The starting design is a 64-residue helical minibinder, and it has no reliably defined position on its target, an LpdD-like chaperone-like domain-containing protein from Hungatella. All structures and effects on binding described here are computed, and none has been measured.

Target sequence: MFEELMDFTMTGHGVSVQFRVLRMGTDCLVLAAGGDTGHIGAIAFGDRDECLSNAREGHREGVVTELIYRELESVVPGGLAVLAGIHVDGITKEQITGVIALCEEGAHRIAAGLRQDQKEEKGGNQNG

Starting binder sequence: RLNYNGEPTSEEDFYRFAAAVARELRARFGVKNLSDMTVRAVALIFDDGYTVEEAFEQVAKEFQ

Backbone model:
């Protein structure tokens, strides 16, 4: 059983990145997809103690998954998996910086959402 | 643009540069959204051979 916590798109600098965040018990899955179509170019997976990071050959999304993972690892109580696939034909340096900026702000928005979700769980106890 | 060995810099070098600058802007000034002007500045600064710290100092002036 999992619950979708967030689904939003960051747009700017001629690019767009969609984020989806799912809770699986104490664990969290984050998907970042952008450009022409989504795919899986890289993964960062672990917990607060360890992170396994890998990218498919020729894919630079390892930088993106790592930056998102670093922002969220202190907020997620259990395991964290971040997958990213962002493809733009003939991407420019401005668009690359744009992707990075959107993912940085997206990660912080996700962290804020995760903190709010944990707060609601702690304060949402009700005895009838 | 050439690295310290006289070889062309890679796209991954730029990804890491841009990520480092954005992270520093957020961490030190709370910058949430980069303007198109700042995004262009980061690209130009990288092509001029600035380090991450020099680039941060240059673009940070816009958020004073």
């Amino acid at each position: 059983m999992f619950e979708e916590l967030m689904d939003f798109t960051m747009t700017g600098h001629g690019v767009s990145v969609q984020f989806r965040v799912l809770r699986m018990g104490t664990d969290c899955l984050v998907l970042a997809a952008g450009g022409d179509t989504g795919h899986i170019g890289a993964i960062a997976f672990g917990d607060r103690d360890e992170c396994l990071s890998n990218a498919r050959e020729g894919h630079r999304e390892g930088v993106v998954t790592e930056l998102i993972y670093r922002e969220l690892e202190s907020v997620v109580p259990g395991g964290l998996a971040v997958l990213a696939g962002i493809h733009v034909d003939g991407i420019t340096k401005e668009q690359i910086t744009g992707v990075i900026a959107l993912c940085e702000e997206g990660a912080h928005r996700i962290a804020a959402g995760l903190r709010q979700d944990q707060k609601e769980e702690k304060g949402g106890n009700q005895n009838g | 643009r050439l690295n310290y060995n006289g070889e062309p810099t890679s796209e991954e070098d730029f990804y890491r540069f841009a990520a480092a600058v954005a992270r520093e802007l957020r961490a030190r000034f709370g910058v949430k959204n980069l303007s198109d002007m700042t995004v262009r500045a980061v690209a130009l600064i990288f092509d001029d051979g600035y380090t991450v710290e020099e680039a941060f100092e240059q673009v940070a002036k816009e958020f004073q």

## Mutant 1

Replacing binder Val31 with Thr is predicted to be strongly favorable. The binder now adopts a defined pose, with this loop residue against target Glu105 and His108. Thr keeps the branched shape of Val but trades a methyl for a hydroxyl, which may better suit these polar neighbors. The mutant becomes the incumbent, the best design so far and the basis for the next comparison.

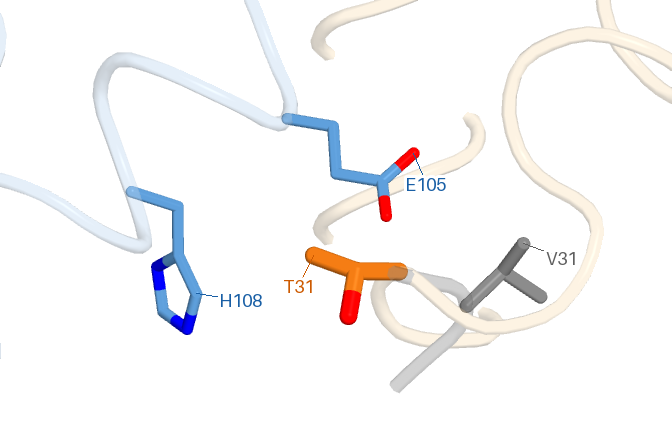
Val31 to Thr near target Glu105 and His108, with the old binder overlaid on the new pose, the old side chain gray, the new one orange and target residues blue. In every panel, a dashed line is a polar contact in that particular model; the text counts only contacts that most of the models share.

## Mutant 2

Applied to the incumbent, Ala19 to Ile disfavors predicted binding. In helix 1, Ala only grazes target Val63, Leu67 and Ile100, whereas Ile rests against them. Fuller hydrophobic contact would ordinarily help, so the contacts do not explain the loss. Ala19 stays.

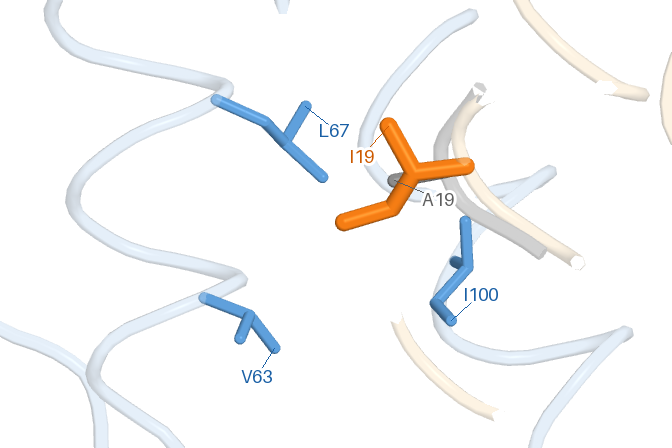
Ala19 to Ile beside target Val63, Leu67 and Ile100.

## Mutant 3

Carrying Arg16 to Asp, Arg23 to Tyr and Arg26 to Gln, the binder is expected to attach far less firmly. No reliable pose remains. In the incumbent's helix 1, Arg16 forms a salt bridge with target Glu66, Arg26 pairs with target Glu71 and Glu104, and Arg23 makes only glancing contact. Losing so much positive charge beside an acidic surface may be responsible. None is kept.

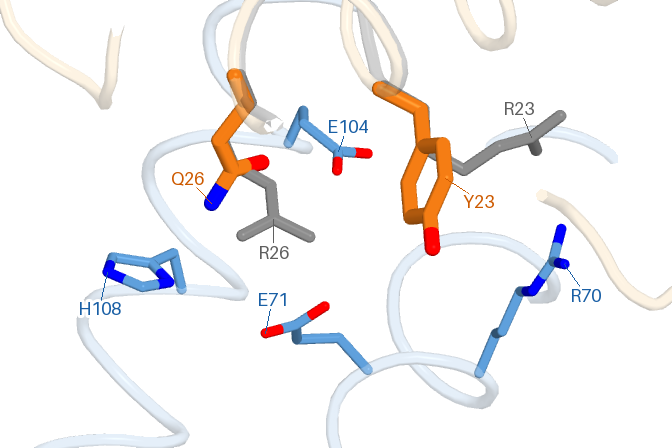
Arg26 to Gln and Arg23 to Tyr, overlaid on the earlier pose, with target Arg70, Glu71, Glu104 and His108.

## Mutant 4

If Tyr15 to Arg, Thr31 to Val and Val59 to Ala are introduced, the binder becomes a far looser predicted partner. Its placement is again uncertain. Binder Tyr15 had nestled among target Arg60, Val63, Ile96 and Ile100, an unlikely home for another positive charge. Val31 undoes the earlier replacement, while position 59, in helix 3, lacks lasting target contact. Their effects cannot be separated, and the incumbent stands.

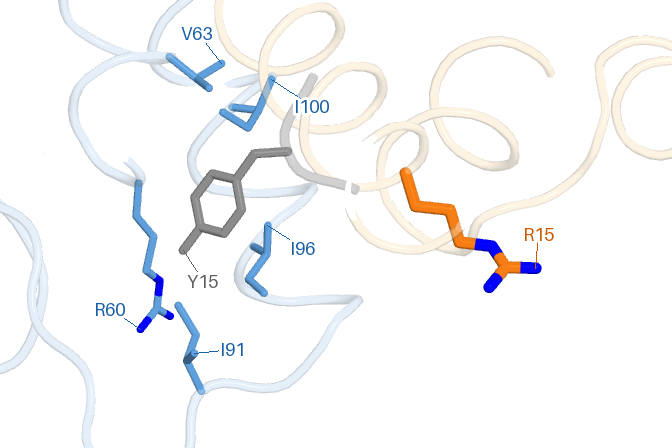
Tyr15 to Arg, overlaid on the earlier pose, with target Arg60, Val63, Ile96 and Ile100.

## Mutant 5

With Tyr15 to Phe, the modelled binder holds the target less firmly. The ring still meets target Arg60, Val63 and Ile96 but no longer Ile100. The missing hydroxyl evidently matters at this helix 1 position, and Tyr is retained.

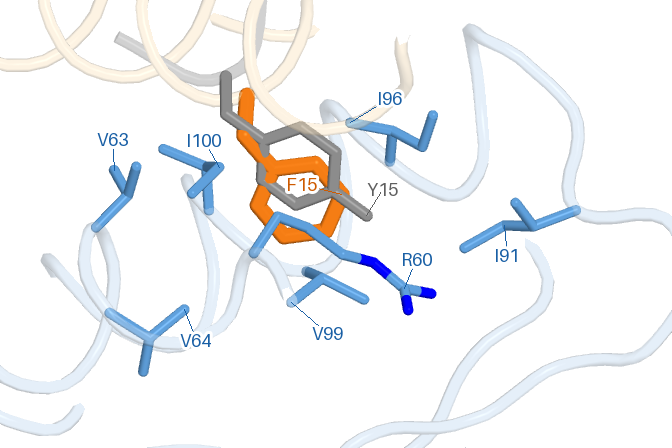
Tyr15 to Phe among target Arg60, Val63, Ile96 and Ile100.

## Mutant 6

Glu11 to Asp has essentially no predicted effect. The shorter helix 1 side chain gives up its packing and salt bridge with target Arg60, suggesting that this pairing contributes little. The incumbent is unchanged.

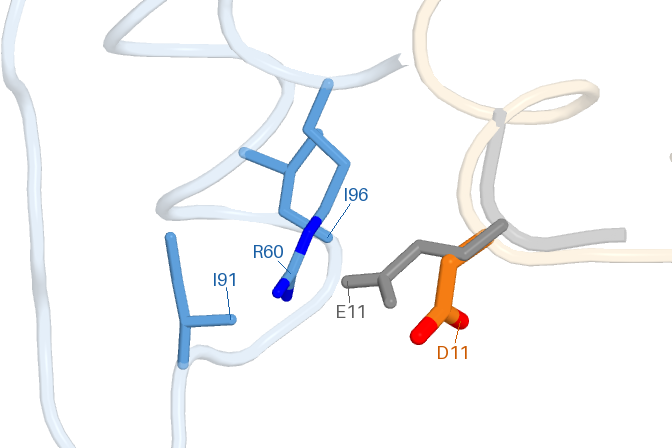
Glu11 to Asp near target Arg60, Ile91 and Ile96.

## Mutant 7

Applied to the incumbent, Ala19 to Met is computed to be roughly binding-neutral. Met lies against target Val63 and Leu67, while binder Ser35 loses its backbone hydrogen bond to target His13. A flexible, unbranched chain may fit here more easily than Ile, but neither improves on Ala, which stays.

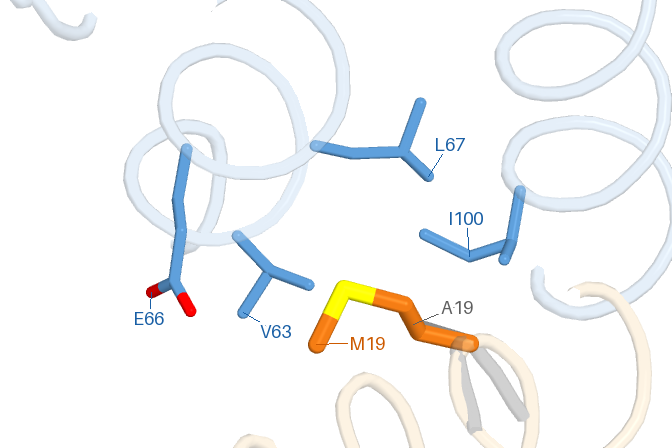
Ala19 to Met beside target Val63, Glu66, Leu67 and Ile100.

## Mutant 8

Carrying Glu12 to Lys, the binder is expected to attach less firmly. In helix 1, Glu only brushes target Val63, and Lys finds no consistent partner. Elsewhere, binder Arg16 loses its packing with target Val63, as does binder Ser35 with target Leu102. The charge reversal may therefore act by shifting how the binder sits, and it is not kept.

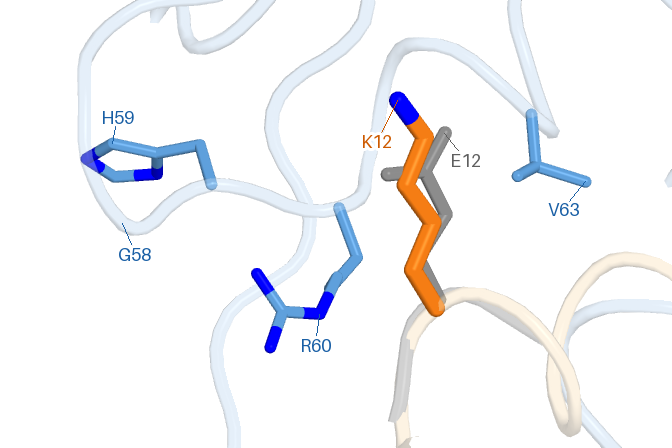
Glu12 to Lys near target Gly58, His59, Arg60 and Val63.

## Mutant 9

If Arg26 to His, Leu34 to His and Val39 to Arg are built in, the target is predicted to find a much looser partner. No dependable pose emerges. In the incumbent's helix 2, Leu34 leans on target Glu104 and Glu105, and Val39 on target His13, Glu94 and Thr97. Polar or bulky substitutes may spoil this fit, though the change at position 26 could also contribute. All are discarded.

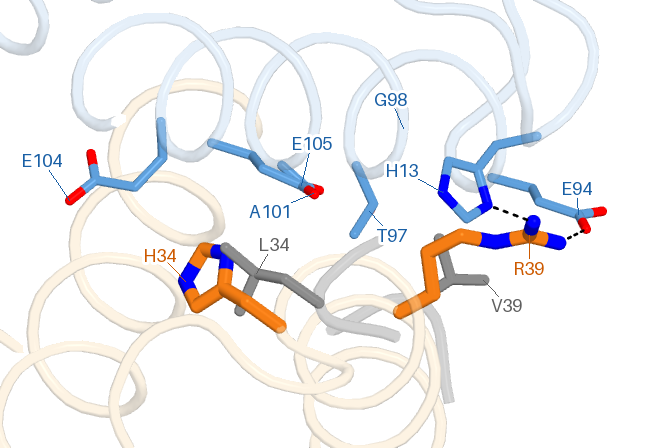
Val39 to Arg and Leu34 to His with target His13, Glu94, Thr97, Glu104 and Glu105.

## Mutant 10

With Thr31 to Lys, the modelled binder holds the target far less firmly. Lys keeps contact with target His108 but not Glu105. Binder Ser35 gains a hydrogen bond to target Glu105, yet binder Arg26, Ser35 and Val39 lose packing with target Glu104, Leu102 and Glu94, respectively. A long side chain in this loop seems to unsettle both adjoining helices, despite a charge that complements the nearby acids. Thr31 stays.

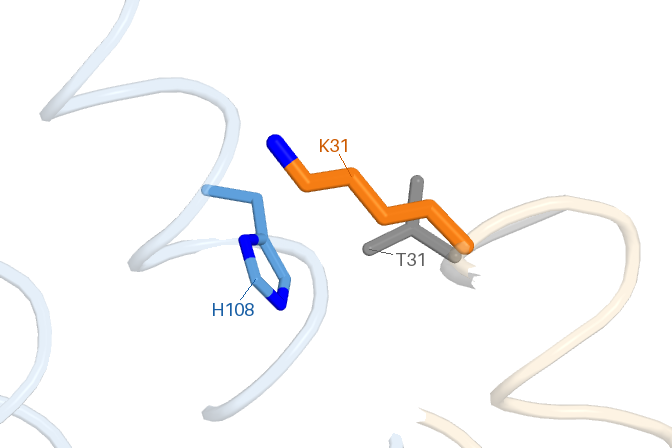
Thr31 to Lys beside target His108, with the old binder overlaid on the new pose.

## Mutant 11

Phe46 to Ser makes little difference to predicted binding. Neither side chain consistently reaches the target from this helix 2 position. Binder Ser35 loses its contacts with target His13 and Leu102, apparently at little cost. The incumbent keeps Phe.

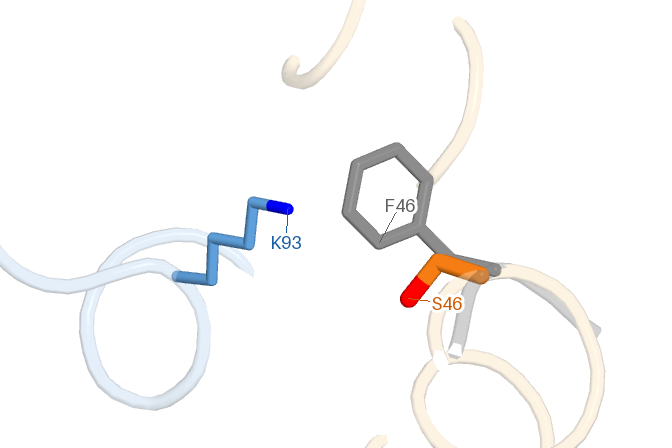
Phe46 to Ser with target Lys93.

## Mutant 12

Applied together, Tyr15 to Gln, Arg16 to Val and Arg23 to Tyr strongly disfavor predicted binding. The binder no longer settles in a clear position. Helix 1 loses both the ring that covered target Val63, Ile96 and Ile100 and the charge that paired with target Glu66. Either could matter, as could the new Tyr, and the set is dropped.

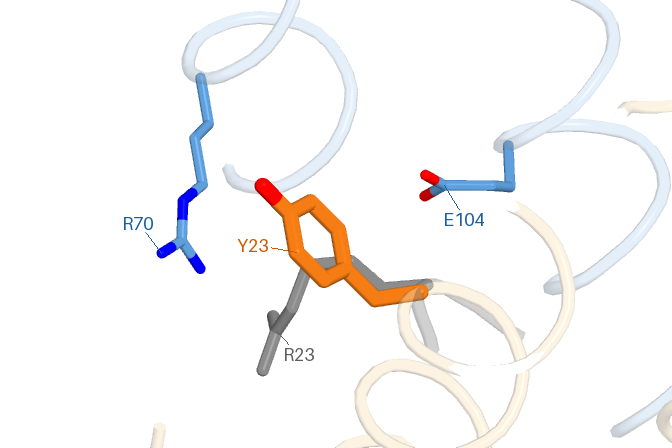
Arg23 to Tyr, overlaid on the earlier pose, with target Arg70 and Glu104.

## Mutant 13

Carrying Ser35 to Pro, Gln58 to Glu and Lys61 to Arg, the binder is expected to attach more firmly. Pro lacks the amide hydrogen of Ser, and the backbone hydrogen bond to target His13 disappears, but its ring meets target Ala101 as well as Leu102. It may also stiffen the start of helix 2. The other replacements, in helix 3, make no persistent target contact, although indirect contributions cannot be excluded. All three pass into the new incumbent.

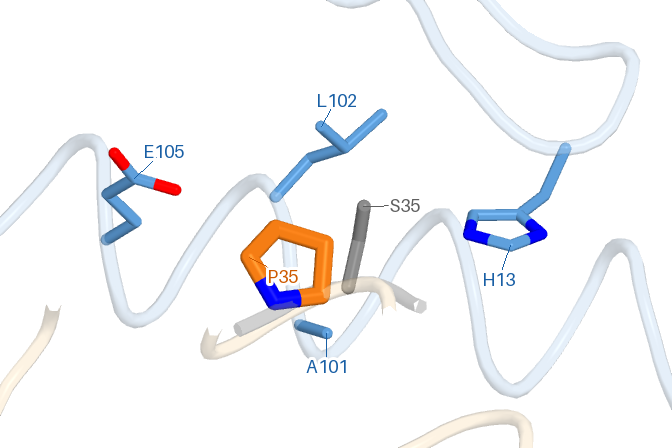
Ser35 to Pro with target His13, Ala101, Leu102 and Glu105.

## Mutant 14

If Tyr15 to Phe is engineered into this incumbent, the binder becomes a looser predicted partner. This time Phe keeps the same neighbors as Tyr, including target Ile100, and binder Glu12 gains contact with target His59. Lost packing therefore cannot explain both Phe results, and the hydroxyl's role remains unclear. Tyr15 stays.

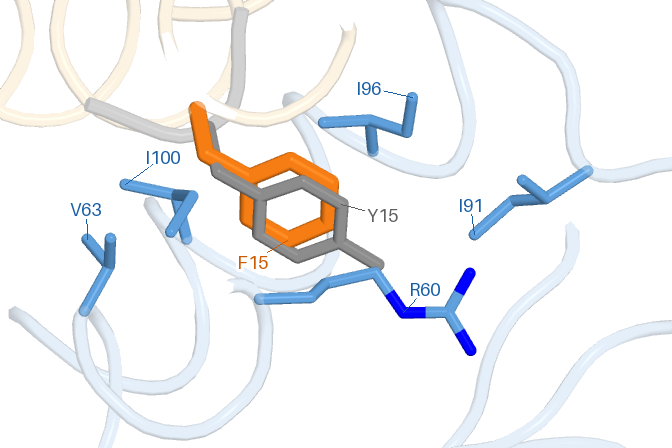
Tyr15 to Phe with target Arg60, Val63, Ile91, Ile96 and Ile100.

## Mutant 15

With Phe14 to Tyr, Ala22 to Leu and Val39 to Thr, the modelled binder holds the target much less firmly. Its pose becomes indeterminate. In the incumbent, Phe14 lies against target Lys93 and Ile96, Ala22 against target Glu104, and Val39 against target His13, Glu94 and Thr97. Leu may crowd a close approach, or the new hydroxyls may be costly to bury. None is carried forward.

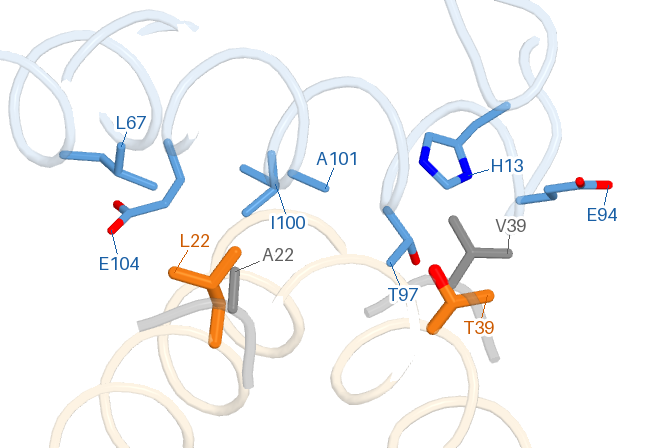
Val39 to Thr and Ala22 to Leu with target His13, Leu67, Glu94, Thr97 and Glu104.

## Mutant 16

Arg26 to Val is predicted to be favorable. Val keeps the packing against target Glu104 and His108 while giving up salt bridges to target Glu71 and Glu104 and a hydrogen bond to His108. Those polar bonds may not repay the cost of desolvating and immobilizing Arg, whereas a compact hydrophobic side chain packs more cheaply. This mutant becomes the incumbent.

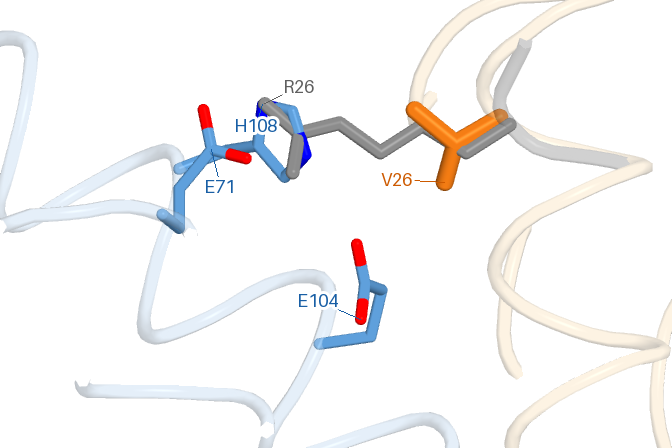
Arg26 to Val beside target Glu71, Glu104 and His108.

## Mutant 17

Applied to the incumbent, Val26 to Arg, Ala43 to Glu and Val59 to Ala disfavor computed binding. Arg restores the salt bridges to target Glu71 and Glu104 and the hydrogen bond to target His108. Binder positions 43 and 59 have no sustained target contact before or after. The result agrees with a preference for Val26, although the other replacements may contribute. The incumbent stands.

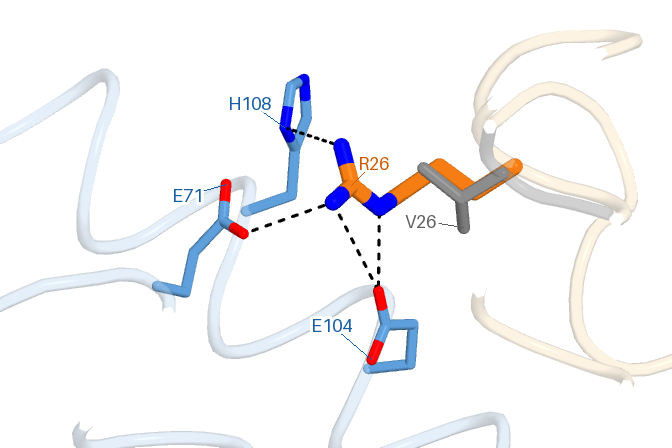
Val26 to Arg beside target Glu71, Glu104 and His108.

## The final design

The best design is mutant 16, which carries Arg26 to Val, Val31 to Thr, Ser35 to Pro, Gln58 to Glu and Lys61 to Arg. It has a well-defined computed interface and is predicted to bind far better than the starting design.

Final binder sequence: RLNYNGEPTSEEDFYRFAAAVARELVARFGTKNLPDMTVRAVALIFDDGYTVEEAFEEVAREFQ

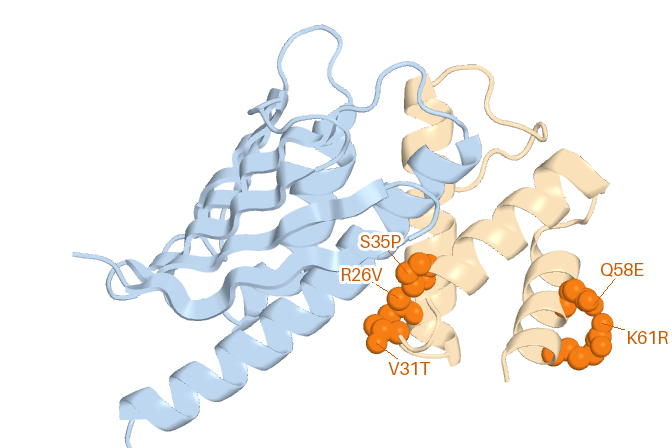
The final complex, with the target pale blue, the binder pale orange and side chains that differ from the start as orange spheres.

The predictions favor a binder that lays two helices and their connecting loop across the target's helical face. In helix 1, Tyr is preferred at position 15, over target Arg60, Val63, Ile96 and Ile100. Binder Phe14, Ala18 and Ala22 extend the packing, and Arg16 pairs with target Glu66, although these were not tested singly. Near target His108, compact side chains fare best, with Val favored at binder position 26 and Thr strongly favored at 31. Helix 2 supplies Leu34, Pro35, Thr38, Val39 and Val42 along the target stretch from Glu94 to Glu105, while Asp36 hydrogen-bonds to target His13. The evidence for Pro35 comes only from a combined mutant.

The predictions argue against Val or Lys at binder position 31, Phe at 15, Ile at 19 and Lys at 12, and against changing several interface residues at once. They reward neither extra hydrophobic bulk nor salt bridges automatically, and appear instead to favor side chains that fit their sites closely.